The target was acetyl-CoA acetyltransferase from Corynebacterium, represented by a sequence that may cover only one domain. The binder was a helical miniprotein of 92 residues.

Target sequence: MLTTTSIDPLQRRFGGDIHLPLGFKEEAREMDWELFTTIYSPTPSVRITQLQQWGENFHAELICSSKTHPTRHLHREVRAHGPISACTQFLGDLGRYVEIQSFHQREIFSATVTMLKVRHQYLRKTAWAIGFGANPENSIATAMSCAAERIHS

Starting binder sequence: NSFLFSLKNGDGSLFLRGLLKQGINYLKEILKDYGFSHKEKLELYKRFHAVLKKLIKENPEKFKKMSDEELKEVYKEIADETIEKFQKEKKQ

This is the structural model for those sequences.
């Protein structure tokens, strides 16, 4: 009855030893890829993209959109100890702060996938999210943008 | 050489994927007015998605001809039936 190749959407799509963390796997059980990505990788209203680092300085483009007004493009720079801290600051400055509860990252050929669980600053609300990027830091930027969308919408 | 484009492409056409995504987003908005738990919402997403996917695959040309209003009516019908059946199962 149980098969390792058909239980979670990530393993089903990419095979091998690529799989979701346990808590994520339980939530996403039996979802096909389209449903999985729609739920856990939604289009974010604040999207961190083109994340780059020089020393302790992080630079990114923030693409802000909503149902009621045109998309805005912002360029921001922060000092941080790493890409997670930088993305936390970018989101927090725009009212979409999240706290990381767990972090998982894997390489899939020449790309990176980041899977993370976040919580709301004040509420007892948590959410998983997944994001792909050309490199580890932009995979984090995508995943955290999606997570913030899930927590704050 | 980036795999990002291949990672985002699933099986099936962009048309099918677009309608499925639109339908799920419709259900997300509808469920905001209900008091379902997180687990219950996930089950409703799975059931709705399966029904819609089957309907589109059975007659894709019909869906290609539908207006936005007609598509919304299809989503509404599936959502109403899915929620009603789920609520009946909870009472049993």
């Amino acid at each position: 009855m149980l098969t390792t190749t058909s239980i979670d959407p990530l393993q089903r799509r990419f095979g091998g030893d690529i799989h979701l963390p346990l808590g994520f796997k339980e939530e996403a059980r039996e979802m096909d890829w389209e449903l999985f990505t729609t739920i856990y990788s939604p289009t974010p209203s604040v999207r961190i993209t083109q994340l780059q680092q020089w020393g302790e300085n992080f630079h990114a483009e923030l693409i802000c959109s909503s149902k009621t007004h045109p998309t805005r493009h912002l360029h921001r720079e922060v000092r941080a100890h790493g890409p997670i801290s930088a993305c936390t600051q970018f989101l927090g400055d725009l009212g979409r702060y999240v706290e990381i509860q767990s972090f998982h990252q894997r390489e899939i050929f020449s790309a990176t996938v980041t899977m993370l669980k976040v919580r709301h600053q004040y509420l007892r609300k948590t959410a998983w999210a997944i994001g792909f990027g050309a490199n580890p830091e932009n995979s984090i930027a995508t995943a955290m943008s999606c997570a913030a969308e899930r927590i704050h919408s | 050489n980036s795999f990002l484009f291949s990672l985002k492409n699933g099986d099936g056409s962009l048309f099918l994927r677009g309608l499925l995504k639109q339908g799920i987003n419709y259900l997300k908005e509808i469920l905001k007015d209900y008091g379902f738990s997180h687990k219950e919402k996930l089950e409703l997403y799975k059931r709705f998605h399966a029904v819609l996917k089957k309907l589109i695959k059975e007659n894709p040309e019909k869906f290609k001809k539908m207006s936005d209003e007609e598509l919304k009516e299809v989503y509404k019908e599936i959502a109403d039936e899915t929620i009603e059946k789920f609520q009946k199962e909870k009472k049993q």

The site on the target included a helical stretch bearing E34, L35, T38 and I39, the neighbouring E27, R29, M31 and D32, and a patch formed by R13, F14, F109 and F132 to A134. In the starting model, binder helix 1 lay against that patch, helix 2 met E34, L35 and T38, and helix 3 ran along target residues from E27 to I39. All structures and binding outcomes described here were computed, and none was measured.

Design 1 introduced Y45A into the starting binder and was predicted to preserve binding. In helix 3, Y45 had rested against target I39, whereas alanine only grazed L35 and I39. Binder K28 lost its hydrogen bond to the backbone of target T38, while binder H49 and K53 picked up target E34. The large ring appeared dispensable, but with no gain the starting binder remained the best design so far.

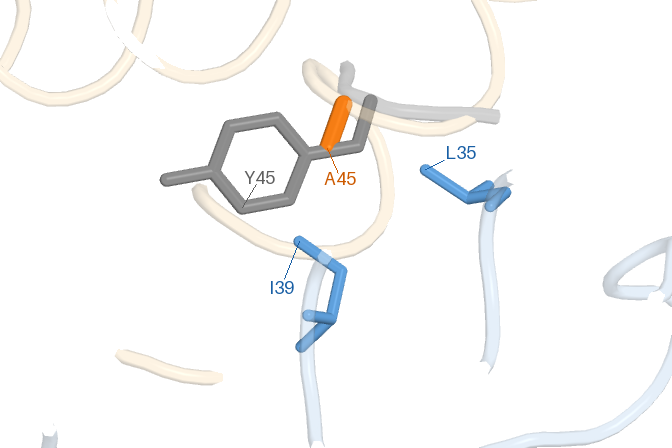
Y45A beside target L35 and I39, with the old side chain in gray, the new one in orange and target residues in blue. Only one of the repeated predictions is pictured each time, with dashes for its possible hydrogen bonds; the text follows the consensus of the predictions, so the two can differ.

In design 2, F5D and S6Y were expected to leave affinity intact. Neither phenylalanine nor aspartate at position 5 of helix 1 made lasting contact with the target. Position 6 kept its hydrogen bond to target R13, a backbone interaction that need not depend on the side chain. Binder H49 and K53 again reached target E34. Neither substitution was kept.

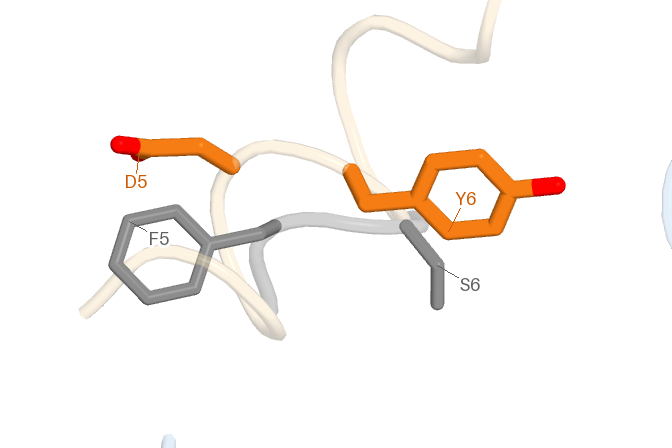
S6Y and F5D, with no target residue near enough to be drawn.

Design 3, with L7E and K46E, showed a large predicted loss of affinity and could not be placed reliably on the target. Binder L7 had packed against target F14 and F132, and K46 had lain along target M31 and L35 while hydrogen-bonding to the R29 backbone. Glutamate would suit neither an aromatic patch nor a position near acidic target E27 and D32, so either substitution could have been responsible. Both were dropped.

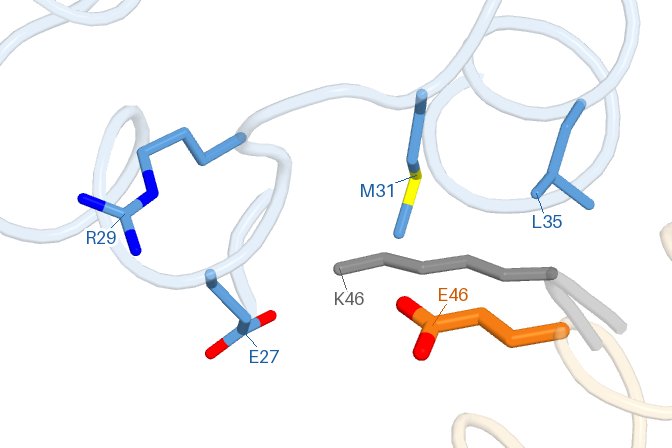
K46E with target E27, R29, M31 and L35.

With D11L and I24P in place, design 4 was modelled as binding far worse, again without a dependable pose. Binder D11, in a loop, had made no persistent contact, whereas I24 in helix 2 had packed against target L35 and T38. Proline lacks the amide hydrogen that a helix needs and may have distorted this segment, although D11L was not tested separately. The pair was discarded.

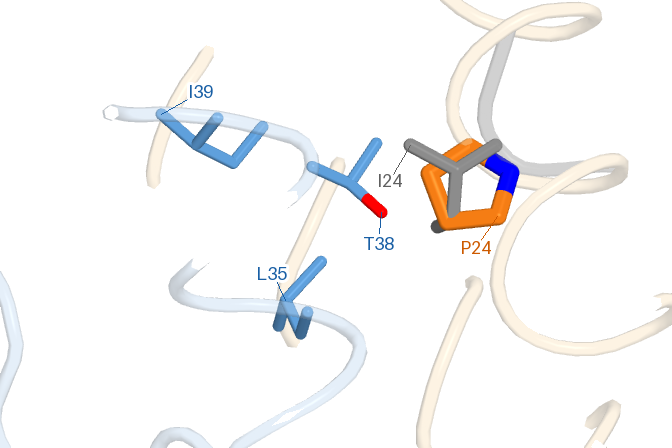
I24P with target L35, T38 and I39.

Carrying L7F and D11S, design 5 was about unchanged in predicted binding. Position 11 stayed off the target. Phenylalanine at position 7 retained neither the leucine's packing on target F14 and F132 nor its backbone hydrogen bond to R13. The contacts did not explain why this cost so little, and the starting binder was retained.

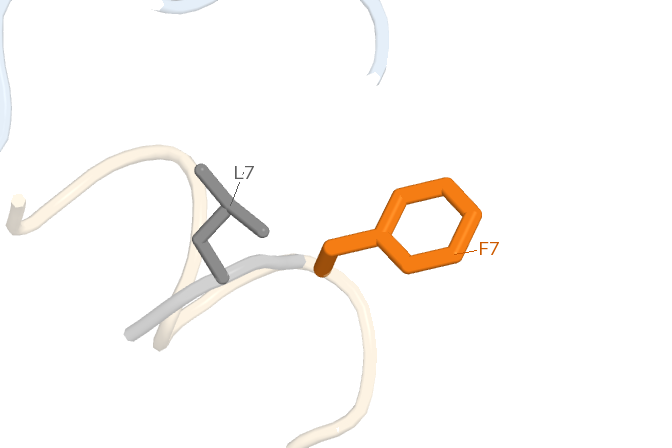
L7F, with the earlier binder superimposed on the new pose and no target residue near enough to be drawn.

Design 6 combined F3D and L7P, which were predicted to loosen binding. Binder F3 had covered target F109 and L7 had met F14 and F132, but both replacements merely brushed target R13. The binder shifted, its L4 leaving target G133 and A134 as its F5 moved onto F132. Lost hydrophobic packing and a proline in helix 1 were both plausible causes, and neither substitution was adopted.

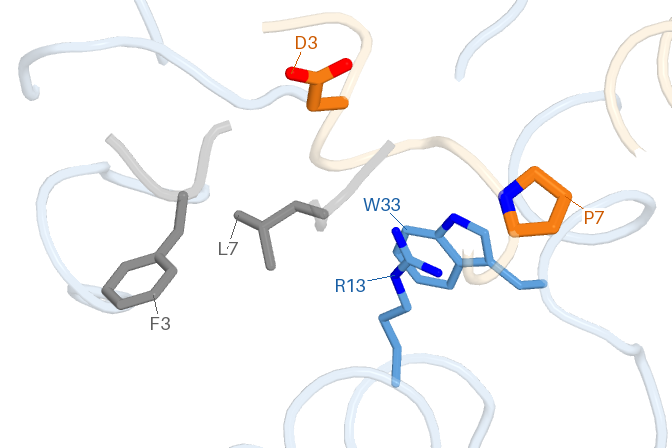
L7P and F3D near target R13 and W33, with the earlier binder superimposed on the new pose.

In design 7, S6Y and H38Y were expected to raise affinity. Position 6 kept its backbone hydrogen bond to target R13. In helix 3, Y38 preserved the histidine's packing and hydrogen bond with target E27 and also bonded to R150, probably through the longer reach of its hydroxyl. Binder K21 gained a hydrogen bond to target T43, H49 and K53 engaged target E34, and K28 released the target T38 backbone. The neutral result of design 2, which also contained S6Y, pointed toward H38Y, although it was never tested alone. This became the best design so far.

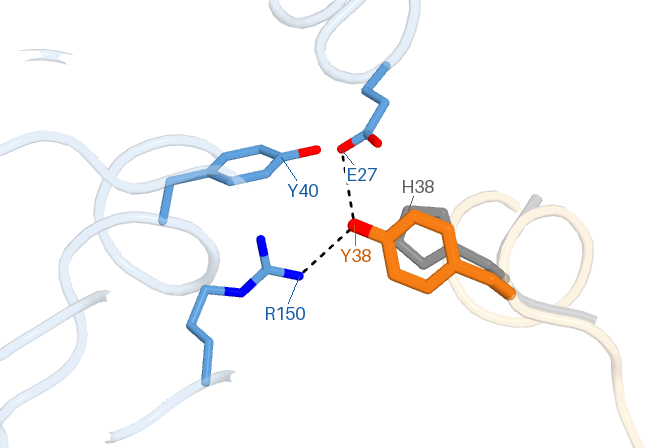
H38Y with target E27, Y40 and R150.

Design 8 added L4N and I24V and suffered a large loss in predicted affinity. V24 still packed on target L35 and T38, but asparagine gave up the hold of binder L4 on target G133 and A134. The pose shifted: binder Y6 and L7 lost their backbone hydrogen bonds to target R13, L7 left F14, and Y6 moved onto F132. This suggested that the nonpolar L4 had helped seat helix 1. Design 7 was retained.

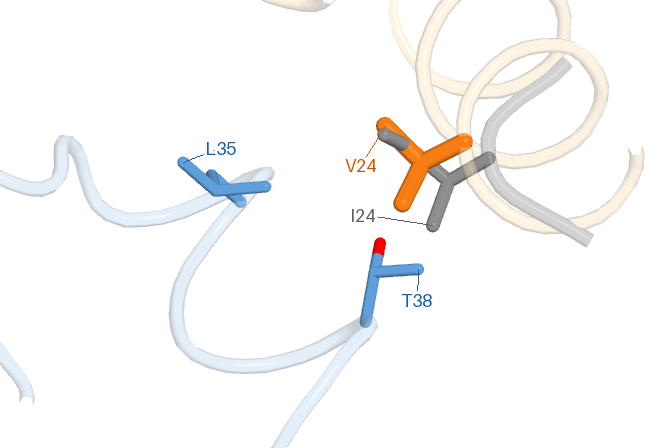
I24V with target L35 and T38.

With I24D and H49N, design 9 was computed to bind far worse, and its position on the target was uncertain. Binder I24 had rested on target L35 and T38, while H49 had hydrogen-bonded to target D32 and packed against D32, E34 and L35. Aspartate would put a short, charged group against a leucine, and asparagine would offer less packing surface than histidine. Their effects could not be separated, and both were rejected.

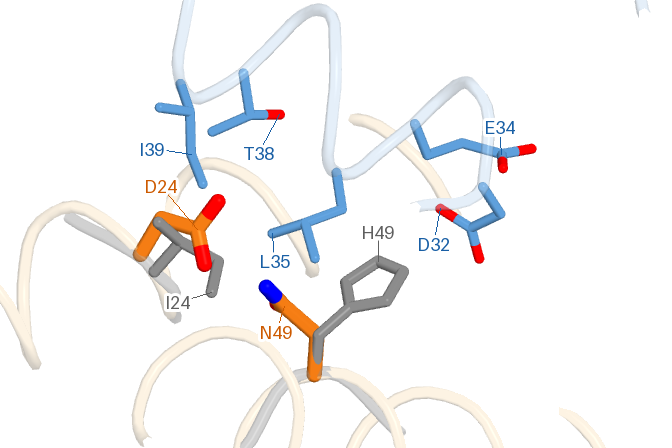
H49N and I24D with target D32, E34, L35, T38 and I39, the variant superimposed on the earlier design's pose.

Carrying K21E alone, design 10 was improved in predicted binding over design 7. Like the lysine, this helix 2 glutamate packed on target T38 and hydrogen-bonded to T43, whose hydroxyl can partner either charge. Binder R17 gained a hydrogen bond to target T37. The glutamate may have helped orient that arginine, one helical turn away, though this was only an inference. K21E was carried forward in the new best design so far.

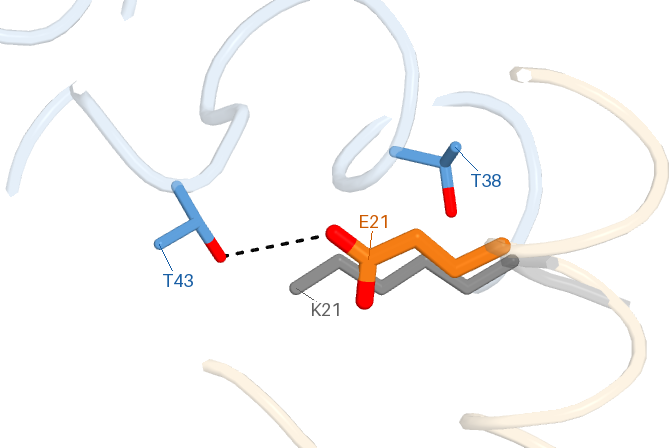
K21E with target T38 and T43.

Design 11 introduced N9R and R17Y, which were predicted to loosen binding greatly. At position 9 of helix 1, asparagine had only skirted target R13 and W33, whereas arginine made a backbone hydrogen bond to R13. Y17 kept the packing on target E34 and the hydrogen bond to T37. The contacts thus did not account for the loss, though a new positive charge near target R13 may have been unfavorable. Neither substitution was kept.

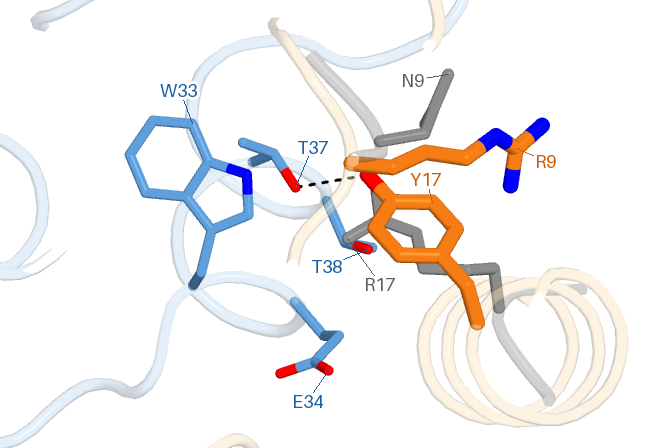
R17Y and N9R with target W33, E34, T37 and T38.

In design 12, R17Y by itself was expected to lower affinity. Tyrosine again matched the arginine's contacts with target E34 and T37, so the cost may have come from removing a positive charge beside acidic E34. The drop was smaller than in design 11, implying that N9R had added to the loss there. Design 10 remained the best design so far.

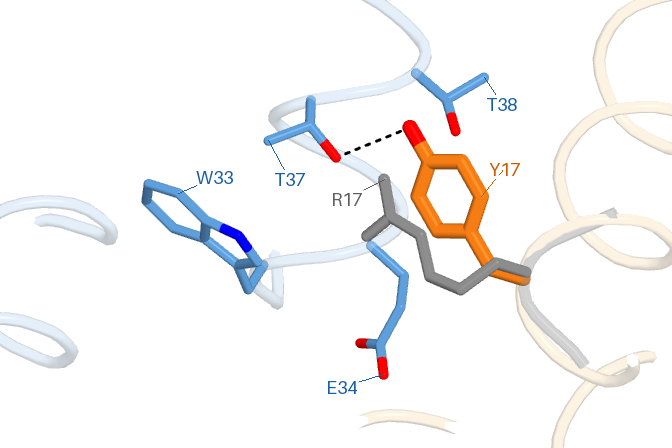
R17Y with target W33, E34, T37 and T38.

Design 13, with G12S and I24V, showed no clear change in predicted affinity. The loop glycine had made no stable contact, whereas serine packed against target E34 and hydrogen-bonded to it. Valine maintained the packing on target L35 and T38. Its tolerance here made L4N the likelier cause of the loss in design 8, although a gain from serine could have masked a cost from valine. The pair was not carried forward.

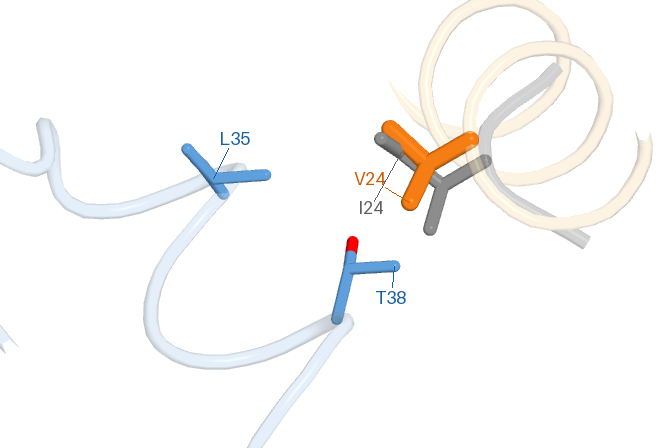
I24V with target L35 and T38.

With R17Y and K28F in place, design 14 was modelled as binding far worse and yielded no trustworthy pose. Binder R17 had engaged target E34 and T37, while K28, also in helix 2, had only lightly touched target T38 and I39. The loss exceeded that of R17Y alone, suggesting a further cost from phenylalanine, perhaps through its bulk or the removal of another positive charge facing an acidic site. Design 10 stood.

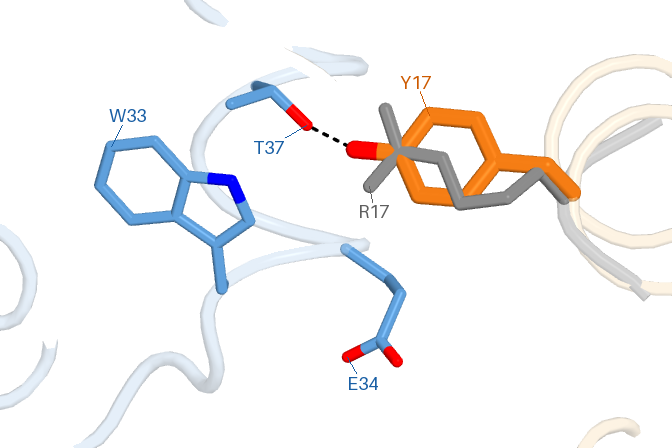
R17Y with target W33, E34 and T37.

Carrying G12S and I24Q, design 15 was improved in predicted binding. S12 again hydrogen-bonded to target E34, and Q24 packed on target L35 and T38 as isoleucine had. Binder E21 added a hydrogen bond to the target T43 backbone, while L7 lost a contact with target F109. Comparison with design 13 favored glutamine over valine, perhaps because a longer, unbranched side chain suits a helix, but the contribution of G12S remained unresolved. Both substitutions entered the new best design so far.

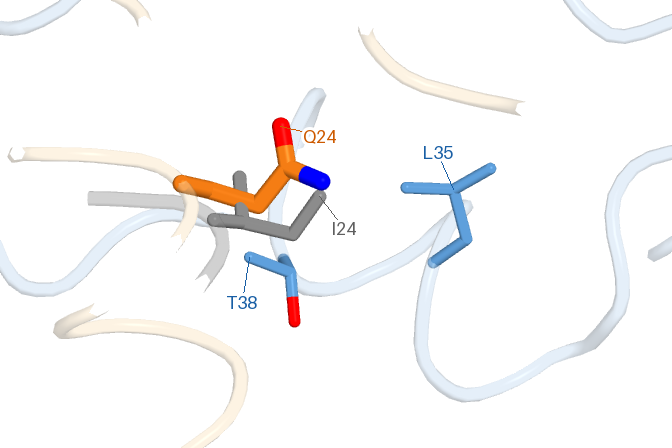
I24Q with target L35 and T38.

Design 16 introduced R17M and L42I, which were predicted to weaken binding sharply. The binder moved: M17 lay loosely near target R47, T49 and I63 instead of E34 and T37, and I42 in helix 3 met target H59 rather than E27. Binder F3, L4 and K8 lost their packing on target F109, A134 and T37, respectively. The result fitted a preference for positive charge at position 17, but the branched isoleucine may also have contributed. Both were discarded.

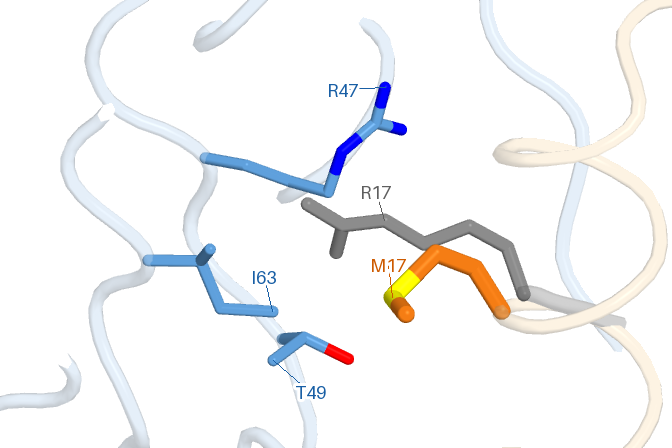
R17M near target R47, T49 and I63, with the earlier binder superimposed on the new pose.

In design 17, Q24Y was expected to leave affinity about the same. Tyrosine packed on target T38 and I39 instead of L35 and T38. Binder S12 gained packing on target E34, while E21 lost its hydrogen bonds to target T43. Position 24 therefore seemed to have room for an aromatic ring, with no net benefit, and glutamine was kept.

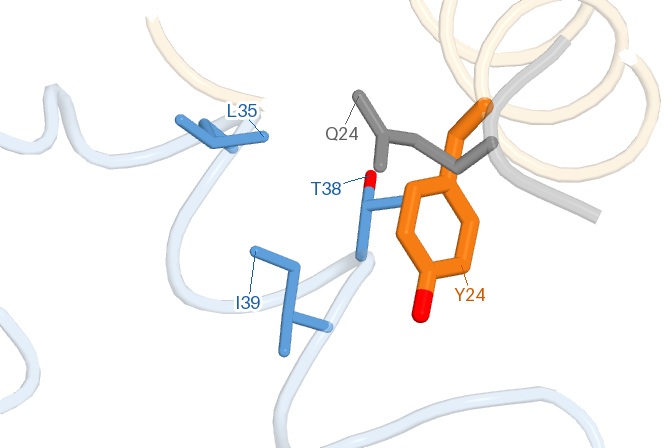
Q24Y with target L35, T38 and I39.

The best design overall was design 15, which carried S6Y, G12S, K21E, I24Q and H38Y. It was predicted to bind far better than the starting binder, and its interface was modelled with confidence.

Final binder sequence: NSFLFYLKNGDSSLFLRGLLEQGQNYLKEILKDYGFSYKEKLELYKRFHAVLKKLIKENPEKFKKMSDEELKEVYKEIADETIEKFQKEKKQ

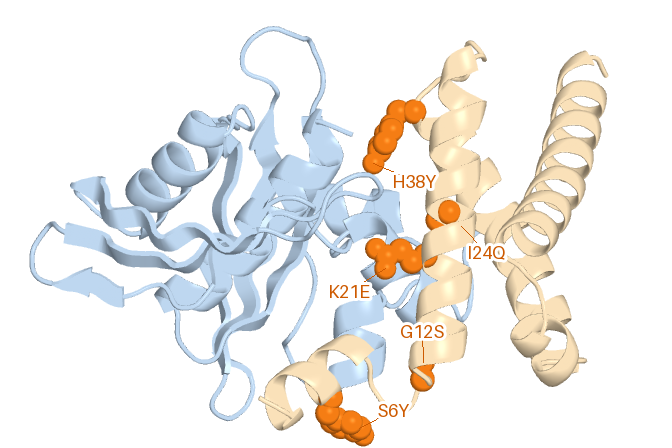
The final complex, with the target in pale blue, the binder in pale orange and side chains differing from the start as orange spheres.

Taken together, the predictions favored nonpolar residues at binder positions 3, 4 and 7 of helix 1, against target F14, F109 and F132 to A134, with backbone hydrogen bonds to R13. In helix 2, they favored arginine at 17 beside target E34 and T37, glutamate at 21 near T43, and an uncharged side chain at 24 against T38, with glutamine and tyrosine about equal. Serine at 12 in the loop supplied another partner for target E34. In helix 3, the favored arrangement had tyrosine at 38 linking target E27 and R150, L42 against E27, K46 along M31 and L35, and H49 and K53 facing acidic D32 and E34. Binder positions 5, 6 and 45 appeared tolerant of the changes tried.

The clearest substitution to avoid was R17Y, which lowered predicted affinity on its own. Evidence from paired substitutions also argued against proline at 7 or 24, acidic residues at 3, 7, 24 or 46, asparagine at 4 or 49, arginine at 9, phenylalanine at 28, and R17M combined with L42I.